Side-chain changes in a minibinder against a ribose-phosphate pyrophosphokinase domain protein

The site on this target, a ribose-phosphate pyrophosphokinase N-terminal domain-containing protein, poses a problem of mixed chemistry. Its strands and loops set charged side chains beside aromatic and aliphatic ones, so a binder has to cover nonpolar surface while leaving polar groups with a partner or with access to water. All structures and binding outcomes described here are computed rather than measured.

Target sequence: MYKLFVTYKDFNISNAIVDFKQFAGGEWNVKLPKDVIEYGSYETETVRVDASIHDGDIMKLAILTDALHRFFGTGVRYVLDLSYLPYARQDRVMTEGESLSLRVFCDFINSMKYDLVCLTDPHSDVATALINNVSVNKQWCWGSQGISRHNYDAIVSPDAGALKKIYPQAQSAGLPVIEAMKTRDINTGEVSEPRFNADVKGKRLLIVDDICDGGRSFLNLGKVLKESGAVRVDLFVTHGIFSYNAKENLAQYIDNVYTRFDWTK

Starting design, a 74-residue minibinder: MTREEKREKIYLLRYNYRYQVKEAHYEFEELLKEAMENGEGSGDKTVDQIIEDFTLEMTDLLENYLEQVREVLR

This is the structural model for those sequences.
């Protein structure tokens, strides 16, 4: 979904959902919303695009950006909010012959010449080095998603990689952090059940992470927490992909699932 | 980064911050409207929880914006 916001010198014209037309060959085209065209480009200060790219397809954004540049020209500021950064989990070449997909996507973004590009809780810090004019909205589990700090005794970090983003959130709420740790058997490659650096018995817990796709790891974590005596286990993720009925499956051991960006809605 | 480039970056960070604040206020006002209609709260939240959650969100938005400004001026 693509939302367009235009700021004029004296007032904003409201958010408009951008409609794309698909030709028989699968090609996309766009026309700017009628009210934007009728008002014209006079005294425009800023043009903002909120882009929800869930299929990794940059072409709609590129086509919309071309229409915006043609209509508004060079005297305005262009702001892009991606929220979710596609390919952020493919931020390095793991084996010879693989693509560096994140770099390819970022090169396309940079070609569109936005004056500011906003990301929310991107999976990889590499993105901030690859996107021109980037601004990052940090992971934040409190406030807007139905979560209250008063419902919890601790935040659970699902792994060591999540801790850096979790500590500021825990500190702001006055909550301790419980770390989940797994070990890998060097011989089999199997990962142990998670262990915790604190007692979870009788506690109300919030797991915090950036992305939930199929949710299997969170389901397993919730199971171990409940078996260890936790009385409430909730999950917050910034980007809720929720593939393969993940929310229904998570409900077996996760009491509530919260997300900032829900792809299923 | 030149002085003008810093000024422009800060302007855009402020613009984005104001946008985020507007969205947060809109959601807060909708929760308050529901609480007034129901007389107790909205969904799973009491009025006190609605206010506290909004306070945390606004603090996060402000702190993130100011951190980004500091990075530009560094």
């Amino acid at each position: 979904m693509y939302k367009l916001f235009v700021t004029y010198k004296d007032f904003n014209i409201s958010n408009a959902i951008v409609d794309f037309k698909q030709f028989a060959g699968g090609e996309w085209n766009v026309k700017l919303p009628k009210d934007v065209i009728e008002y014209g480009s006079y005294e425009t200060e800023t043009v903002r695009v909120d882009a929800s790219i869930h299929d990794g397809d940059i072409m709609k954004l590129a086509i919309l950006t071309d229409a915006l540049h043609r209509f508004f020209g060079t005297g305005v500021r262009y702001v892009l909010d991606l929220s979710y950064l596609p390919y952020a989990r493919q931020d390095r070449v793991m084996t010879e012959g693989e693509s560096l997909s994140l770099r390819v996507f970022c090169d396309f973004i940079n070609s569109m010449k936005y004056d500011l590009v906003c990301l929310t809780d991107p999976h990889s810090d590499v993105a901030t080095a690859l996107i021109n004019n980037v601004s990052v909205n940090k992971q934040w589990c409190w406030g807007s998603q139905g979560i209250s700090r008063h419902n919890y005794d601790a935040i659970v970090s699902p792994d060591a990689g999540a801790l850096k983003k979790i500590y500021p959130q825990a500190q702001s709420a006055g909550l301790p952090v419980i770390e989940a740790m797994k070990t890998r058997d060097i011989n089999t490659g199997e990962v142990s059940e998670p262990r915790f650096n604190a007692d979870v018995k009788g506690k109300r817990l919030l797991i915090v992470d950036d992305i939930c796709d199929g949710g299997r790891s969170f389901l397993n974590l919730g199971k171990v927490l409940k078996e260890s005596g936790a009385v409430r286990v909730d999950l917050f993720v910034t980007h809720g992909i929720f593939s393969y009925n993940a929310k229904e499956n998570l409900a077996q051991y996760i009491d509530n699932v919260y997300t900032r960006f829900d792809w299923t809605k | 980064m030149t002085r003008e480039e810093k000024r422009e970056k800060i302007y855009l960070l402020r613009y984005n911050y104001r946008y985020q604040v507007k969205e947060a206020h809109y959601e807060f006002e909708e929760l308050l409207k529901e609480a007034m209609e129901n007389g107790e709260g909205s969904g799973d939240k009491t009025v006190d929880q609605i206010i506290e959650d909004f306070t945390l969100e606004m603090t996060d938005l402000l702190e993130n914006y100011l951190e980004q400004v500091r990075e530009v001026l560094r």

Binder helix 1 lies mainly against the target's strands, around target R48, R77 and L116, while helix 2 follows the stretch from target S135 to H150. Each round alters the parent, meaning the best design so far, and a change is carried forward only if predicted binding improves.

In round 1, the predicted outcome for Y15R+E52R is a large loss against the parent. Binder Y15 in helix 1 rests against target T46, R48 and V79, and binder E52 in helix 2 hydrogen bonds to target H150. The variant cannot be placed reliably on the target. New positive charges near target arginines may be unfavorable, but the two changes cannot be judged separately.

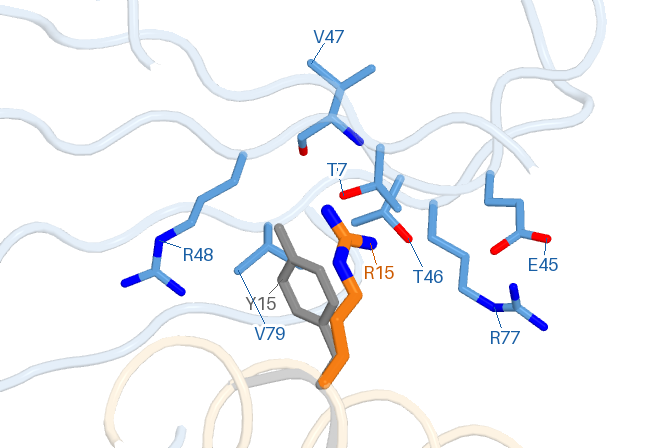
Y15R laid onto the parent's pose, with the old side chain gray, the new one orange and target residues, including T46, R48 and V79, blue. These views use one predicted model apiece and draw its polar contacts as dashes; some don't hold up in repeat predictions, and the text doesn't count them.

With N16D in round 2, predicted binding weakens. Binder N16, in helix 1, hydrogen bonds to target R48 and lies against target L116, whereas the variant has no dependable bound structure. Aspartate might seem a natural partner for arginine, but it lacks the amide's hydrogen bond donor, and its charge may be costly to bury beside a leucine.

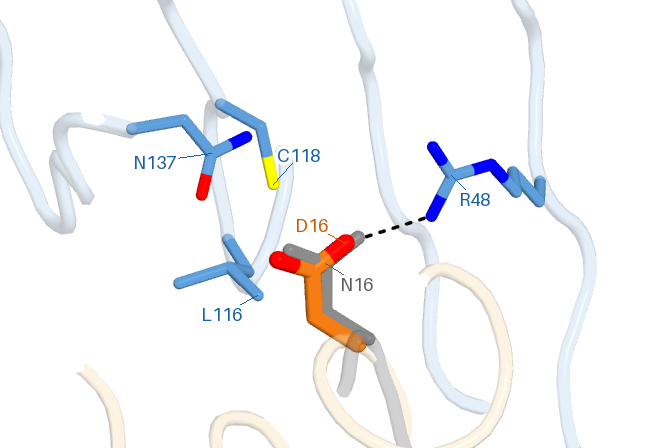
N16D beside target R48, L116, C118 and N137.

As a variant of the parent, Y11H+N64D in round 3 is predicted to be a weaker binder. Binder Y11 in helix 1 leans on target R77 and hydrogen bonds to it, while binder N64 in helix 2 only grazes target V136, N137 and K138. The variant's placement is uncertain, so its contacts cannot show which change is responsible.

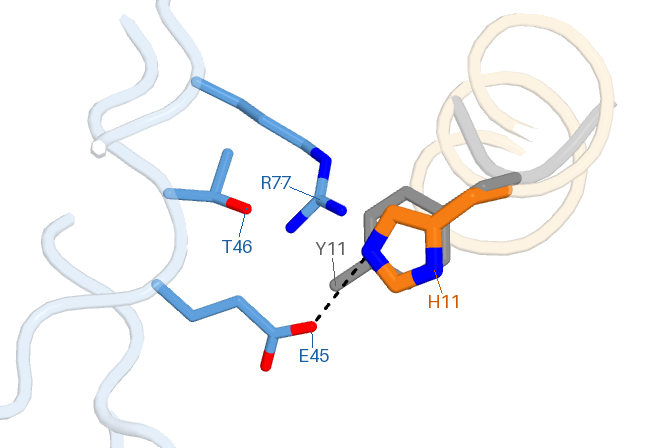
Y11H beside target E45, T46 and R77.

In round 4, Y15L+D60N roughly matches the parent in predicted binding and is not kept. Binder L15 gives up the tyrosine's packing against target T46, R48 and V79, retaining only a light touch on the threonine. In helix 2, binder N60 meets target W140 as the aspartate does. Either the lost packing is dispensable or the second change offsets it.

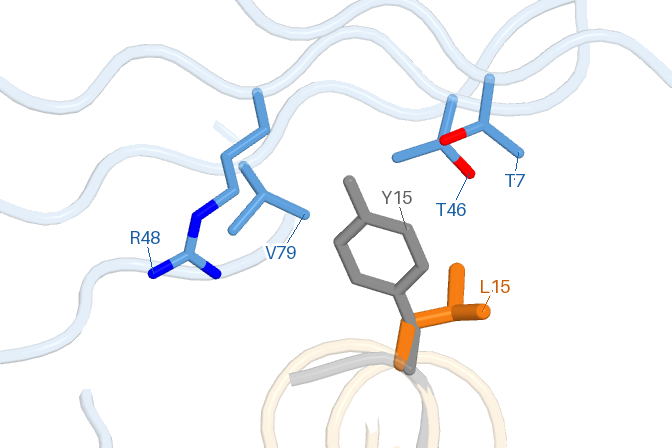
Y15L among target T7, T46, R48 and V79.

After E57K in round 5, modelled binding moves neither up nor down appreciably, and the parent stays. Binder E57 in helix 2 just brushes target W140, G143 and S144. The lysine sits near the like charge of target R260, and binder L56 loses its contact with target R149. Both look unfavorable, so the contacts do not explain the tolerance.

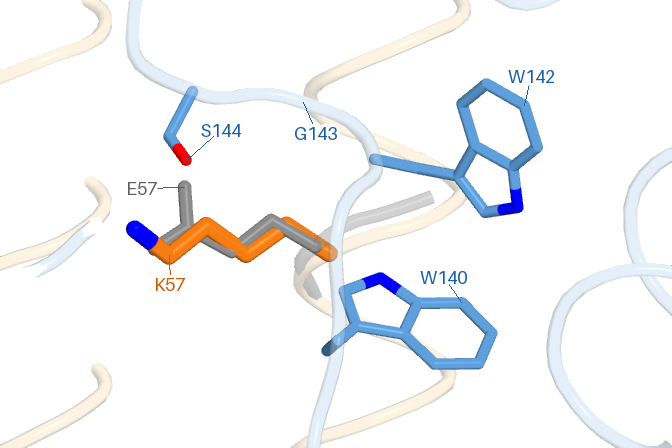
E57K near target W140, W142, G143 and S144.

The predicted outcome for Y11N in round 6 is a wash, and the tyrosine is retained. Binder N11 hardly reaches target R77, giving up both packing and a hydrogen bond. Those contacts therefore seem to contribute little, and their removal alone is unlikely to account for round 3.

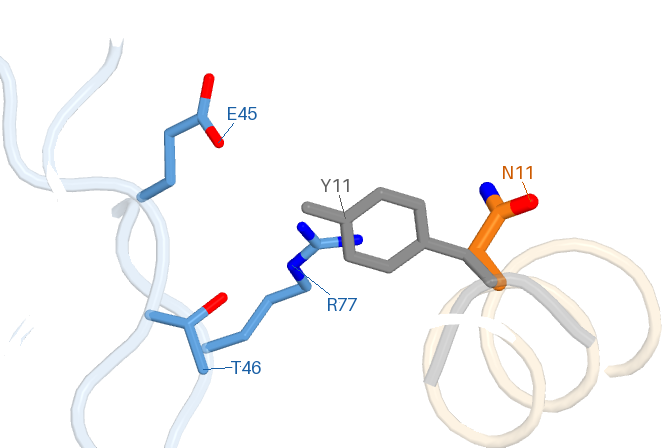
Y11N beside target E45, T46 and R77.

With Y19F in round 7, predicted binding improves, and the variant becomes the parent. Binder Y19 in helix 1 lies against target R48 and hydrogen bonds to target D50. Phenylalanine forfeits that bond, keeps the arginine contact and also meets target F5. Removing the hydroxyl plausibly lets the ring settle beside an aromatic neighbor, with no polar group to strip of water.

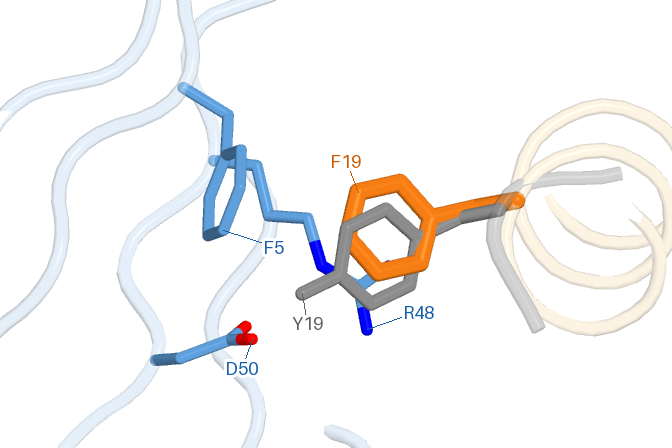
Y19F beside target F5, R48 and D50.

In round 8, Y15H is expected to be a weaker binder than the new parent. Binder H15 contacts target T7 and T46 but lacks the tyrosine's contacts with target R48 and V79. Leucine also loses these in round 4 without a net penalty, so histidine's greater polarity may matter more than its size, although the accompanying D60N clouds that comparison.

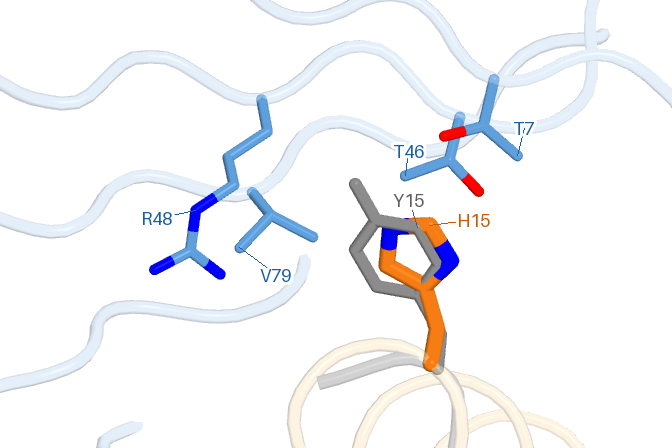
Y15H among target T7, T46, R48 and V79.

In round 9, N16Y+R18H, both in helix 1, is predicted to underperform the parent. Binder Y16 trades target R48 and L116 for packing against target D81, C118 and N137, with hydrogen bonds to the aspartate and asparagine. Binder H18 loses the arginine's faint contact with target F11. Elsewhere, binder F19 leaves target F5, and hydrogen bonds from binder Y11 to target R77 and from binder Q68 to the target V136 backbone disappear. The bulky ring may gain its contacts by displacing the rest of the interface, though R18H could also contribute.

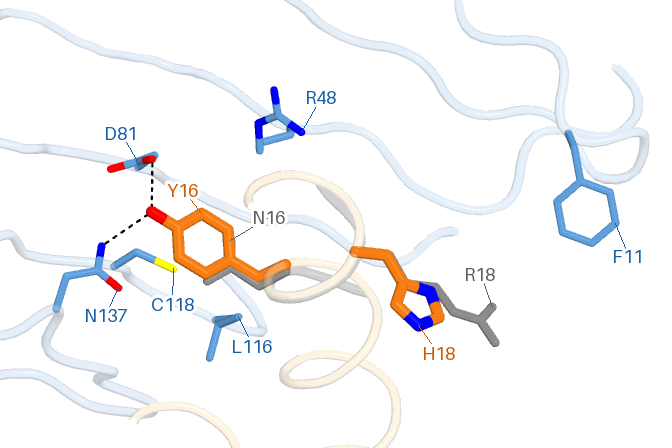
N16Y+R18H with target F11, R48, D81, L116, C118 and N137.

After E8K+L13R in round 10, modelled binding stays about level, and neither change is kept. In helix 1, binder E8 forms a salt bridge with target R77, and the lysine forms one with target D115 instead. Binder L13 skims target S135, whereas the arginine hydrogen bonds to the backbone of target V134. Binder Y11 loses its hydrogen bond to target R77. With both an acid and a base in reach, position 8 seems able to find a partner for either charge.

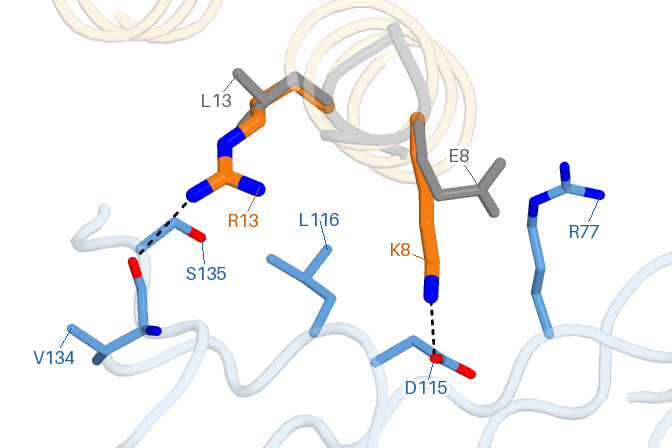
E8K+L13R with target R77, D115, L116, V134 and S135.

The predicted outcome for D60F in round 11 is a gain, and the change is carried forward. Binder D60 touches target W140, while the phenylalanine lies against both W140 and target K138. An aromatic ring probably suits the indole and the lysine's hydrocarbon stem better than a small polar group does. Binder N16 also gains contact with target C118, and binder E23 comes near the like charge of target D50.

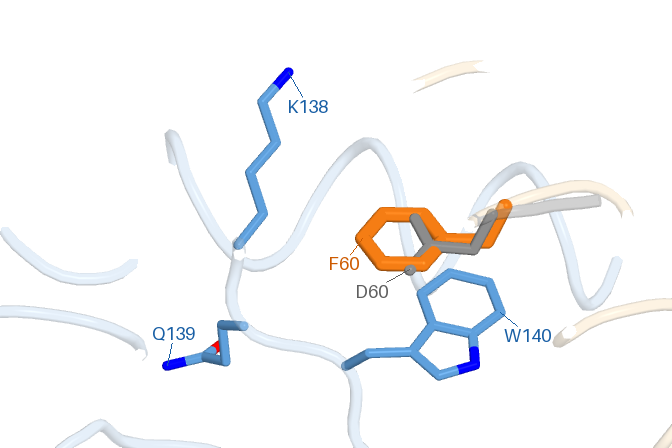
D60F beside target K138, Q139 and W140.

With D44K in round 12, predicted binding holds steady, and the parent is unchanged. Binder D44, in the loop between the helices, forms a salt bridge with target R232. The lysine finds no lasting partner, and binder N16 slips off target C118. The bridge may be worth little, as is common for ion pairs exposed to water.

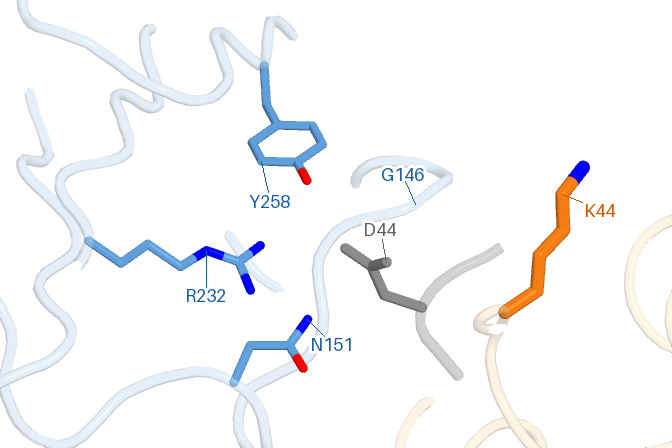
D44K near target G146, N151, R232 and Y258.

In round 13, K9R+E27S, both in helix 1, is predicted to be a stronger binder and becomes the parent. Binder K9 scarcely reaches target V134, but the arginine rests against target N133 and hydrogen bonds to the backbone of both residues, a role that suits its donor-rich guanidinium group. Binder E27 grazes target Q145, whereas the smaller serine fits against target S144. New hydrogen bonds also link binder Y11 to target E45 and binder E57 to the side chain and backbone of target S144. Either change, or both, could supply the gain.

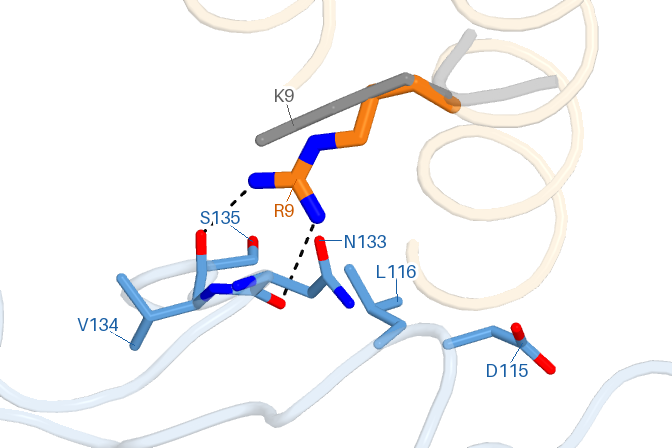
K9R with target D115, L116, N133, V134 and S135.

In round 14, Q68K about matches the parent in computed binding and is set aside. Binder Q68, late in helix 2, hydrogen bonds to target S135. The lysine preserves this and adds a bond to the backbone of target V136, which may only repay the cost of restraining a flexible, charged side chain.

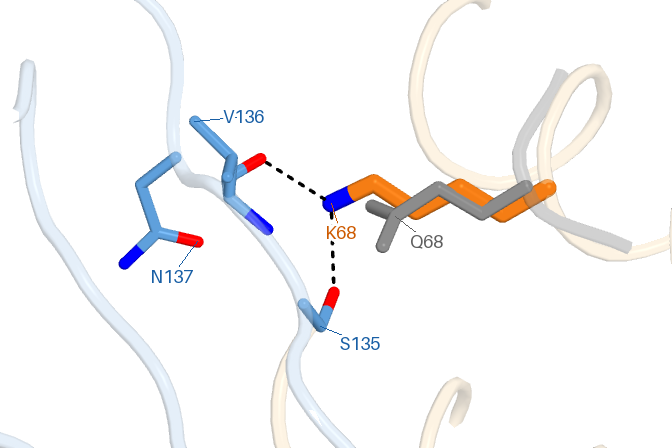
Q68K beside target S135, V136 and N137.

After L12Y in round 15, modelled binding moves downward. At this helix 1 position, leucine and tyrosine both sit against target R77, D115 and L116. Binder Q20 gains packing against target N137, but binder R9 loses its hold on target N133, and binder N16 its hydrogen bond to target R48. The larger ring probably pushes its neighbors out of position.

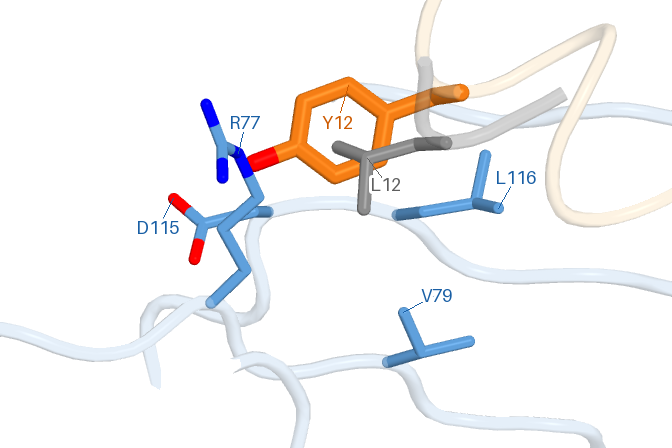
L12Y among target R77, V79, D115 and L116.

The predicted outcome for Q49N+N64E in round 16 is a gain, and both helix 2 changes are kept. Binder N49 contacts target H150 as the glutamine does. Binder E64 keeps the asparagine's packing against target K138 and adds a salt bridge to it. Elsewhere, binder D44 gains contact with target N151 and a salt bridge to target R232, and binder L56 reaches target W140. Packing of binder R9 against target N133 and of binder K45 against target S148 is lost, as is the bond from binder N16 to target R48. Glutamate may reach the lysine better than the shorter aspartate of round 3, but neither is tested alone.

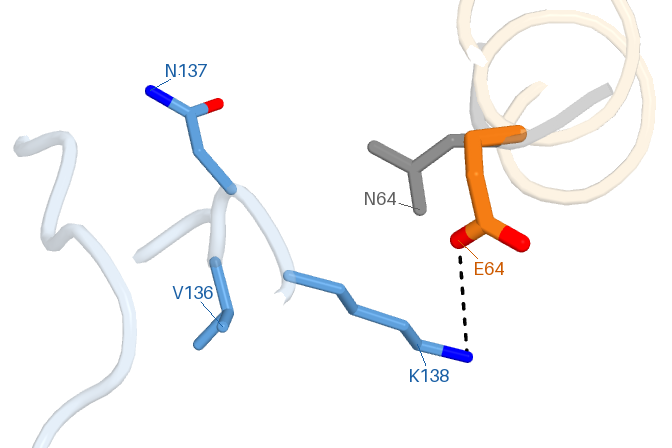
N64E beside target V136, N137 and K138.

The best design overall carries K9R+Y19F+E27S+Q49N+D60F+N64E. It is predicted to bind far better than the starting design, and its interface is modelled with confidence.

Final sequence: MTREEKRERIYLLRYNYRFQVKEAHYSFEELLKEAMENGEGSGDKTVDNIIEDFTLEMTFLLEEYLEQVREVLR

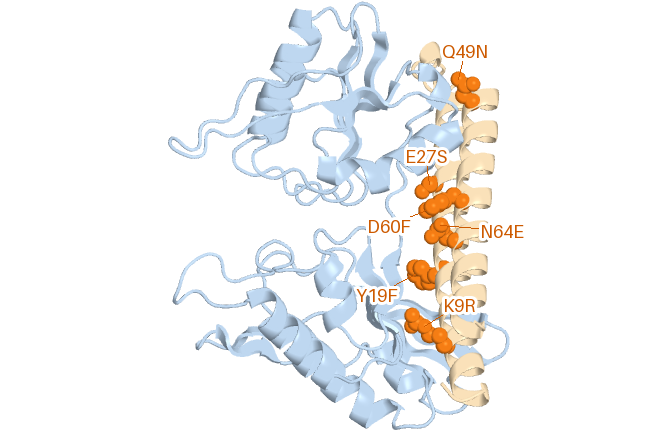
The final complex, with the target pale blue, the binder pale orange and side chains that differ from the start as orange spheres.

The predictions most clearly favor phenylalanine at binder positions 19 and 60, each against an aromatic and a basic target residue: F5 and R48 for the first, W140 and K138 for the second. Along the target's strands, they favor keeping a compact hydrophobic residue at binder position 12, tyrosine or perhaps leucine at 15, and a small neutral amide at 16. Binder R9 near the target backbone and binder E64 opposite target K138 are also favored, though only as tested alongside binder S27 and N49, respectively. Binder positions 8, 11, 13, 44, 57 and 68 each accept a replacement with little predicted effect. The predictions argue against a bulky ring at binder position 12 and probably 16, aspartate at 16, histidine at 15, and arginines at 15 and 52 together.